Target, a phosphoesterase from Anaerobacillus: MKVLIISDSHGLQEELFQVFQRHEQEVEIIIHCGDSELPKRSFSAYENLLIVKGNCDYDPEFKDEIQTTISGLNIFLVHGHMHNVKTSAVRLSYQAEELGANLVCFGHTHVAVTFQENGVLYVNPGSFRMPRKRFERSYAIVEYEGKTATVMYYDHLGNEISDLKSSFILV

Starting minibinder: QADELSFNFNFNAGAGDSLAAQLLFFAFQRMKDRRGRRDARLRLRINYNGEEFEFEFSADEVTEAKREEILRRLQ

The predicted pose of the binder on its target:
Amino acid sequence: MKVLIISDSHGLQEELFQVFQRHEQEVEIIIHCGDSELPKRSFSAYENLLIVKGNCDYDPEFKDEIQTTISGLNIFLVHGHMHNVKTSAVRLSYQAEELGANLVCFGHTHVAVTFQENGVLYVNPGSFRMPRKRFERSYAIVEYEGKTATVMYYDHLGNEISDLKSSFILV
Amino acid sequence: QADELSFNFNFNAGAGDSLAAQLLFFAFQRMKDRRGRRDARLRLRINYNGEEFEFEFSADEVTEAKREEILRRLQ
């Protein structure tokens, strides 16, 4: 199964929806980690979208966090601004442990990074509009098969950013 | 005896000192939180600029000096 993860799109709409359309037949769900800066009604056509509130979002209809299970994978989705993720993932990791999460999707830092700690996979897709530490405006796809999670990154045009690709064993 | 403190980090390319340092700080904080098992083998795997590094050390070695040593080896 595949999950698309995108974040920090900061007002982009047409290009964001192009990414959704590019992959909608391929992925089980689309996850947006916040700071879309669009009202929730802008996403009304997307039934398989999970989206959270970031620090730049003002629409009260967005939730601050989402927990879900897809194909046996426990997913925790949060923007990360309330967890101080710019300083460290420590607070986020405590909440992930309490929730029994397998995959944590977050944003806020605008830095594309994947890491695993204590069996929990953390994915920041970077910023779709204003990347930091790299040039690419990016998003990620996680493929989960046979306890293996493969994380692939793409630029805004759908070209793979191959040096960010990684694989992890999940229990 | 099972290893309860196994940390596997994979930071891909381009991070320079700041991202590697941030993730290593996170790893060390989590290892410190778990030091109740002094006999645990702690494993840290880092993929940096296409090169893979692996470090194994005991919970007693979770120190700032070890963190700085690891950062120097990534450079």
């Amino acid at each position: 199964m595949k999950v698309l993860i995108i974040s920090d799109s900061h007002g982009l709409q047409e290009e964001l929806f192009q990414v959704f359309q590019r992959h909608e037949q391929e992925v089980e769900i689309i996850i947006h980690c916040g700071d879309s800066e669009l009202p929730k009604r802008s996403f009304s056509a997307y039934e398989n979208l999970l989206i959270v509130k970031g620090n730049c979002d003002y629409d009260p209809e967005f939730k601050d966090e989402i927990q879900t299970t897809i194909s046996g994978l426990n997913i925790f989705l949060v923007h990360g601004h309330m967890h101080n993720v710019k300083t460290s993932a420590v607070r986020l990791s405590y909440q992930a442990e309490e929730l029994g999460a397998n995959l944590v999707c977050f944003g806020h830092t605008h830095v594309a990074v994947t890491f695993q700690e204590n069996g929990v996979l953390y994915v920041n897709p970077g910023s779709f509009r204003m990347p930091r530490k790299r040039f690419e405006r990016s998003y990620a796809i996680v493929e989960y098969e046979g306890k293996t999670a493969t994380v692939m990154y793409y630029d805004h045009l759908g070209n793979e950013i191959s040096d960010l690709k990684s694989s992890f064993i999940l229990v | 005896q099972a290893d309860e403190l196994s940390f596997n980090f994979n930071f891909n390319a381009g991070a320079g000192d700041s991202l590697a340092a941030q993730l290593l700080f996170f790893a060390f904080q989590r290892m410190k939180d778990r030091r109740g098992r002094r006999d645990a083998r702690l494993r840290l795997r880092i993929n940096y600029n296409g090169e893979e590094f692996e470090f194994e050390f005991s919970a007693d070695e979770v120190t700032e000096a070890k963190r700085e040593e690891i950062l120097r080896r990534l450079q």

All structures and binding changes here are computed predictions, and none has been confirmed by measurement.

## Trial 1: Helix positions 18, 19 and 26

The substitutions are S18→V, L19→S and F26→V. Binder S18 hydrogen-bonds to target K133, L19 rests on target V113, and F26 covers target A89, V90, S93, F115 and E117. The variant is a predicted regression from the reference, initially the starting design. It has no reliable pose, plausibly because it gives up a hydrogen bond and much nonpolar surface.

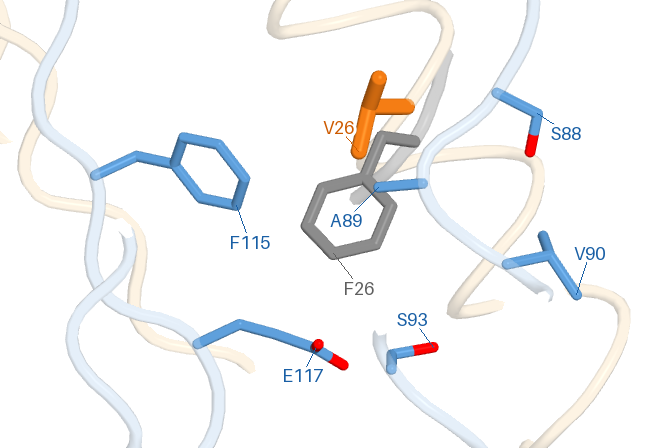
F26→V near target A89, V90 and F115, with the old side chain gray, the new one orange and target residues blue. Here and below, any dashes link polar atoms that lie close in one sampled model; a bond that most other predictions lack is treated as absent in the text.

## Trial 2: Strand and helix

N8→Q and N10→H alter the binder's first strand, where N8 pairs with target Q116 through the backbone and N10 touches target F168. L23→M changes a helix residue lying on target F115. This form is predicted to perform better and becomes the reference.

Q8 keeps the pairing, hydrogen-bonds to the target S167 backbone and takes over the contact with F168. H10 bonds to the target K165 backbone and meets S166, while M23 stays on F115. Binder S6 and N12 gain bonds to target N118 and D163. A better-fastened strand may explain the gain, though no substitution is isolated.

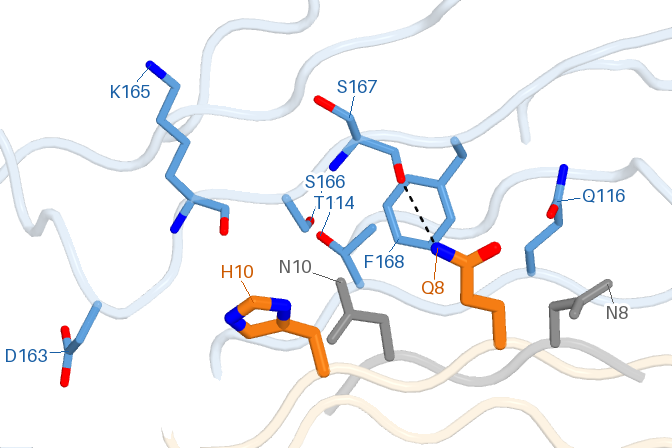
N8→Q and N10→H beside target Q116, K165, S167 and F168.

## Trial 3: Position 6

S6→N changes a strand residue whose backbone bonds to target N118. It leaves predicted binding about where it was and is not kept. N6 makes the same bonds, which need no particular side chain.

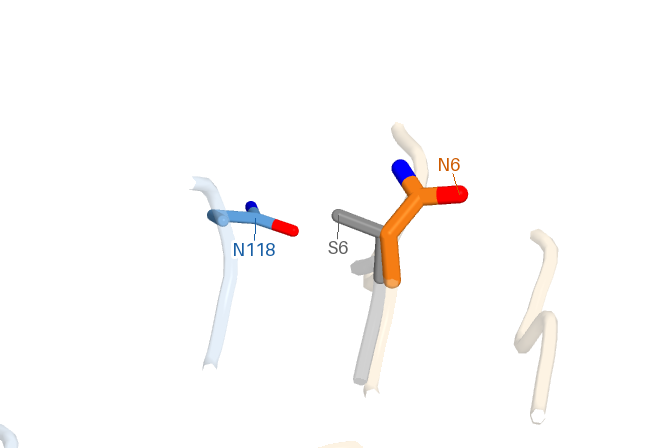
S6→N beside target N118.

## Trial 4: The helix face

The substitutions are L19→K, Q22→N and F26→K. Binder L19 touches target V111 and V113, F26 covers the patch around target F115, and Q22 has no lasting contact. The prediction is a large regression, without a dependable pose. Burying lysine charges against mostly nonpolar surface is probably costly.

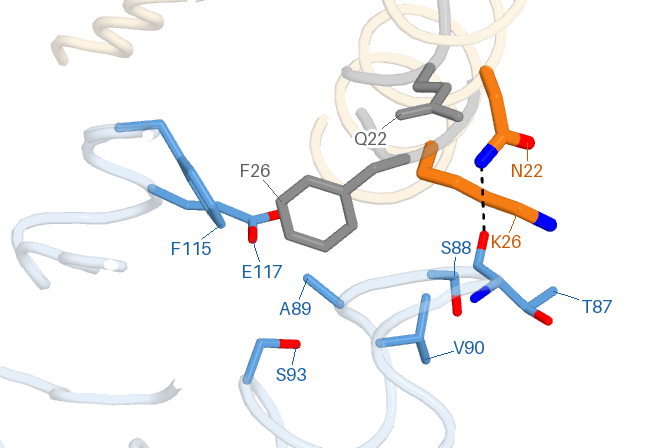
F26→K and Q22→N near target S88, A89, V90 and F115.

## Trial 5: Positions 10, 30 and 33

H10→S removes the histidine beside target K165 and S166. R30→P removes an arginine that contacts target S93 and Y94 and forms salt bridges with E97 and E117, while D33→E lengthens a hydrogen-bond partner of Y94. The variant performs far worse in prediction, and no pose is trustworthy. Proline cannot form those bridges and may also break the helix.

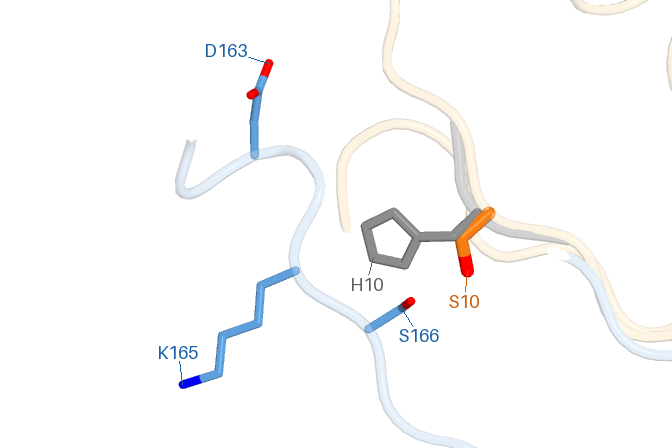
H10→S laid onto the reference pose, near target D163, K165 and S166.

## Trial 6: Position 7

F7→Y adds a hydroxyl to a strand residue lying against target E117. Predicted binding shifts strongly in its favor, and this becomes the reference. Y7 keeps the packing and hydrogen-bonds to E117, likely the source of the gain, since a hydroxyl can satisfy a carboxylate as a bare ring cannot. Binder A15 also meets target K133, while N12 loses its bond to target D163.

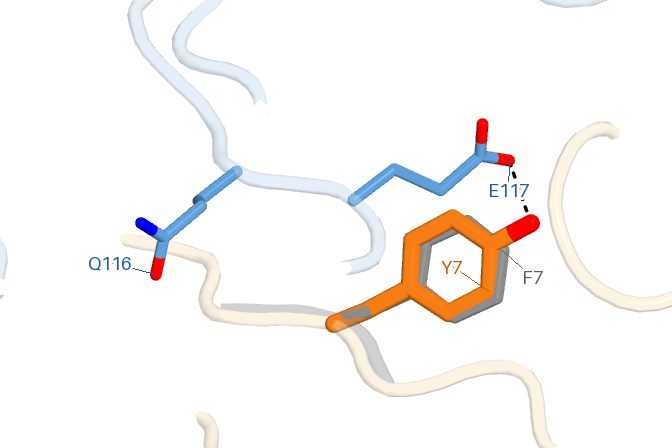
F7→Y beside target Q116 and E117.

## Trial 7: Position 6 beside tyrosine

S6→N again replaces the serine bonded to target N118, now with Y7 present. The result is a large predicted regression. N6 only grazes N118, and binder E4 and L19 lose their contacts with target N118 and V113. The substitution's effect evidently depends on its background, though the contacts do not show why.

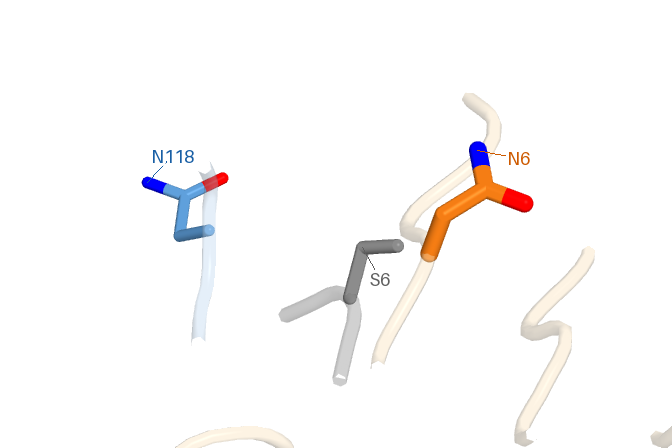
S6→N next to target N118.

## Trial 8: Strand and loops

L5→N replaces a strand leucine touching target E117, while R38→N and D60→E alter loops with no stable target contact. This form is predicted to perform far worse. None of the new residues holds the target, and binder E4 and S6 lose their bonds to target N118. Leucine may help seat this end of the strand.

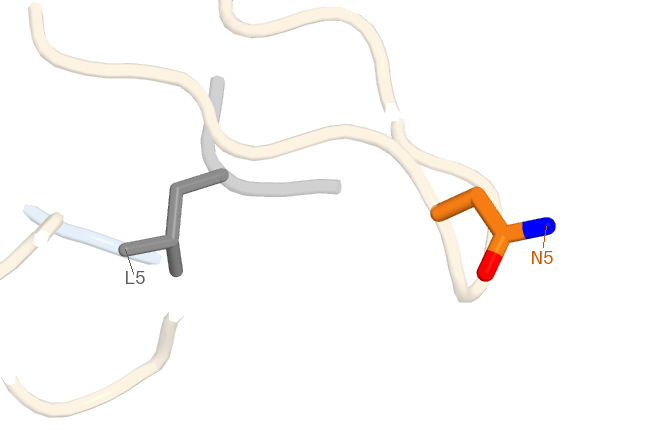
L5→N with the old binder laid onto the new pose, and no target residue close enough to draw.

## Trial 9: Positions 6, 7 and 20

S6→N and Y7→F change the residues bonded to target N118 and E117, and A20→I changes a helix residue without regular target contact. Together they shift predicted binding unfavorably. N6 keeps its backbone bonds and I20 stays uninvolved, but F7 cannot hydrogen-bond to E117, consistent with the hydroxyl mattering.

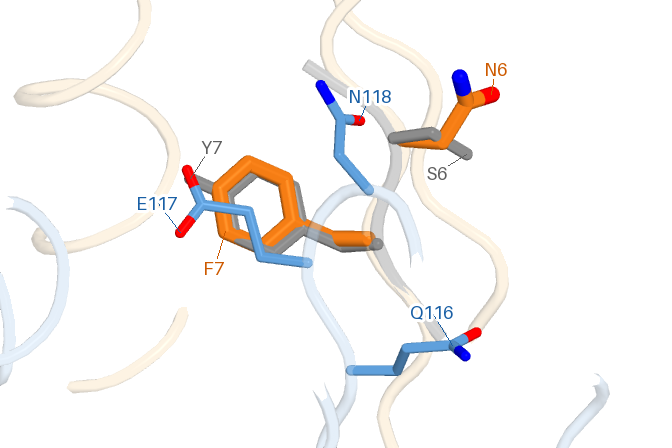
S6→N and Y7→F beside target Q116, E117 and N118.

## Trial 10: Positions 4, 6 and 8

The substitutions are E4→L, S6→H and Q8→F. Binder E4 and S6 bond to target N118, while Q8 engages target Q116, S167 and F168. A large regression is predicted, with no convincing pose. Phenylalanine cannot make glutamine's side-chain bond, and the bulky rings may hinder strand pairing.

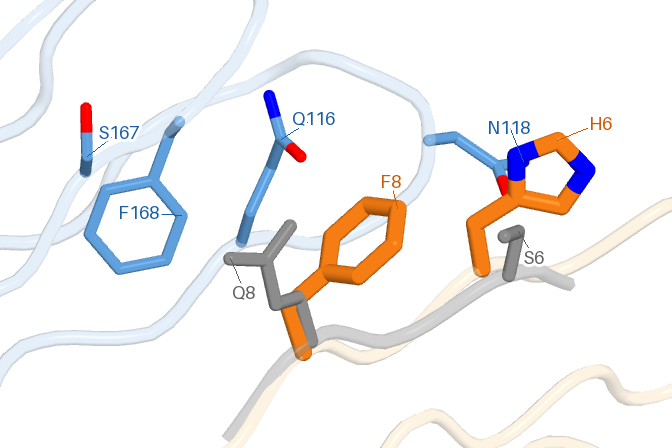
Q8→F and S6→H laid onto the reference pose, near target Q116, N118 and F168.

## Trial 11: Positions 5, 7 and 8

L5→H and Y7→F change two residues against target E117, and Q8→N shortens the one reaching target S167 and F168. Predicted performance is far below the reference. H5 loses contact, F7 lacks the hydrogen bond, and N8 merely brushes target Q116 and E117. Bonds to target N118 also disappear, suggesting a loosened strand.

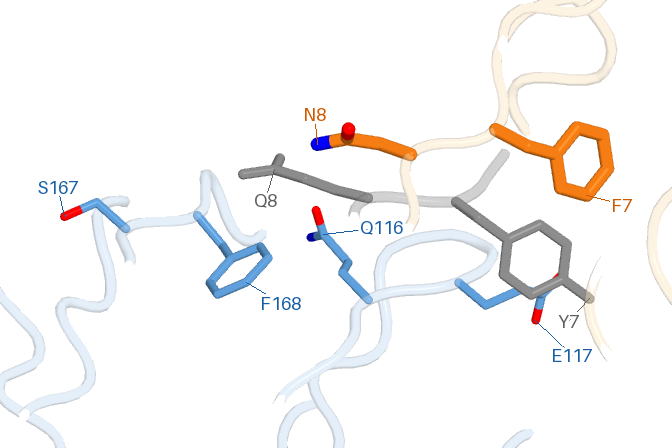
Q8→N and Y7→F near target Q116, E117, S167 and F168.

## Trial 12: Positions 8, 10 and 19

Q8→M and H10→F replace residues that in this reference bond to the backbones of target S167 and D163, and L19→Q replaces the leucine on target V113. Modelled binding drops sharply. M8 and F10 both touch target F168 but lose those bonds, and Q19 hardly reaches V113. Polar groups seem to suit these strand sites, and a nonpolar one the helix site.

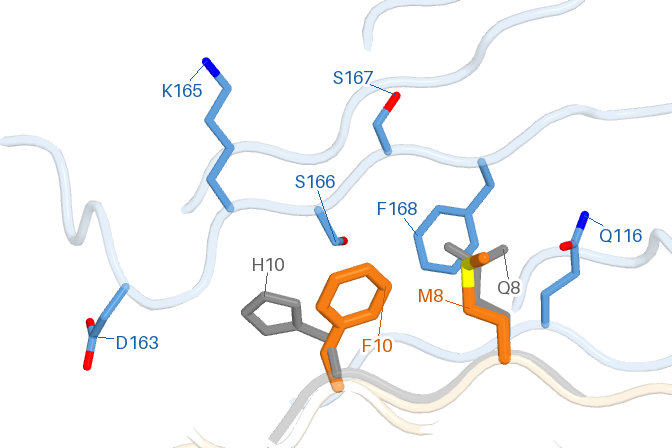
Q8→M and H10→F near target D163, S166, S167 and F168.

## Trial 13: Positions 12, 30 and 33

The substitutions are N12→G, R30→L and D33→E. Binder N12 touches target D163, R30 bridges target E97 and E117, and D33 bonds to target Y94. The outcome is a large predicted regression. G12 keeps little contact, L30 lies against target A89, V90, F115 and E117, and E33 touches V90. The new packing apparently cannot replace the lost salt bridges and hydrogen bonds.

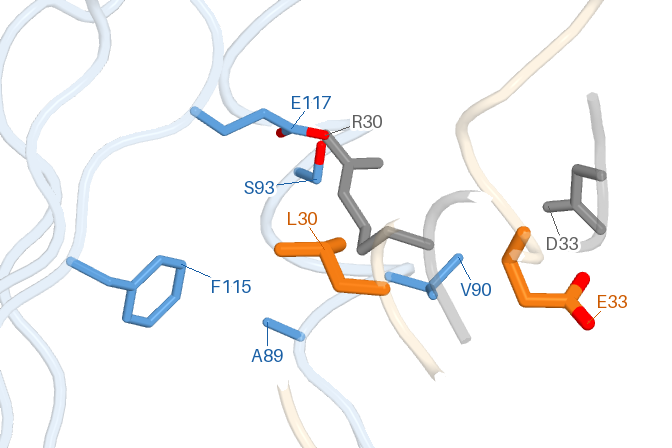
R30→L and D33→E near target V90, F115 and E117, with the old binder laid onto the new pose.

## Trial 14: Helix positions 23, 29 and 34

The substitutions are M23→F, Q29→V and R34→L. Binder M23 sits on target F115, Q29 bonds to target S88 and touches V90, and R34 skims target Y94. This form is expected to perform far worse.

F23 spans target V113 and F115, V29 keeps only V90, and L34 loses contact. The strand slips by two residues, so binder Q8 pairs with target N118 and H10 with Q116. The larger ring may force this shift, but it is not tested alone.

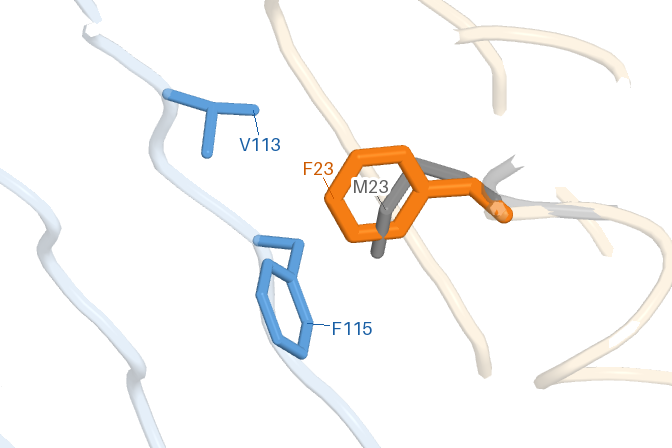
M23→F beside target V113 and F115.

## Trial 15: Positions 5, 8 and 12

L5→A, Q8→N and N12→G shrink residues that touch target E117, F168 and D163, respectively. Predicted binding falls steeply, and no credible pose emerges. The shorter side chains probably leave the strand and loop with too little support.

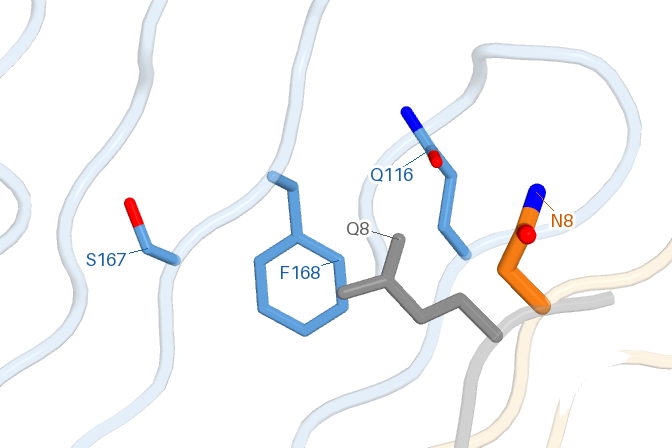
Q8→N laid onto the reference pose, near target Q116, S167 and F168.

## Trial 16: Positions 12, 18 and 31

N12→P changes the loop residue on target D163, S18→D the helix residue bonded to target K133, and M31→A a helix residue with no persistent target contact. The variant is a predicted improvement and becomes the reference.

P12 touches both D163 and L164 of the target, D18 forms a salt bridge with K133, and A31 stays uninvolved. Charge pairing and a stiffer loop could each contribute.

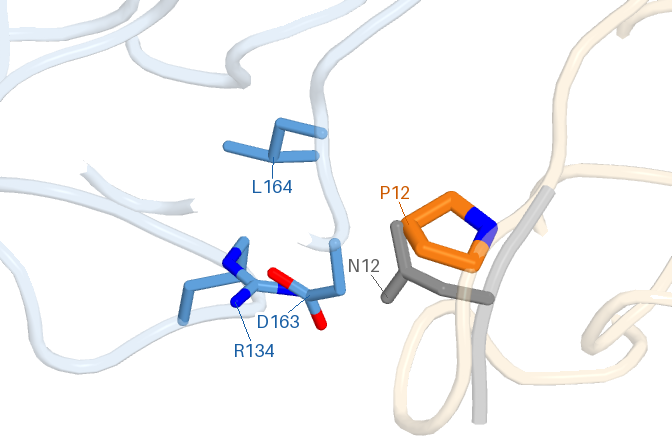
N12→P near target R134, D163 and L164.

## What the target wants

The best design carries N8→Q, N10→H, L23→M, F7→Y, N12→P, S18→D and M31→A. It has a confidently modelled interface and is predicted to bind far better than the start.

Its sequence: QADELSYQFHFPAGAGDDLAAQMLFFAFQRAKDRRGRRDARLRLRINYNGEEFEFEFSADEVTEAKREEILRRLQ

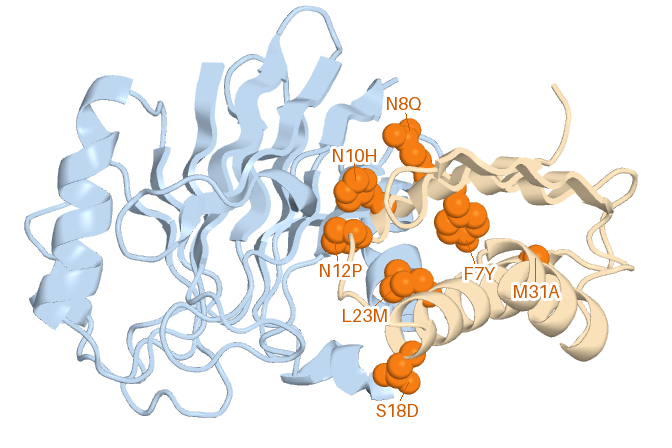
The final complex, with the target pale blue, the binder pale orange and side chains that differ from the start as orange spheres.

The predictions favor a binder strand paired with target Q116 and N118, with leucine at position 5, serine at 6 and, best supported, tyrosine at 7 to bond with target E117. Long polar side chains at 8 and 10 reach the target backbone at S167 and D163, and proline suits position 12.

On the binder helix, they favor nonpolar L19, M23 and F26 over target V113, F115 and V90. Around these, binder D18 pairs with target K133, R30 with E97 and E117, and D33 with Y94.

The changes to avoid, mostly judged in combination, are polar or charged residues on that nonpolar face, loss of R30, a shorter or nonpolar residue at 8, and anything that unseats the strand from target N118.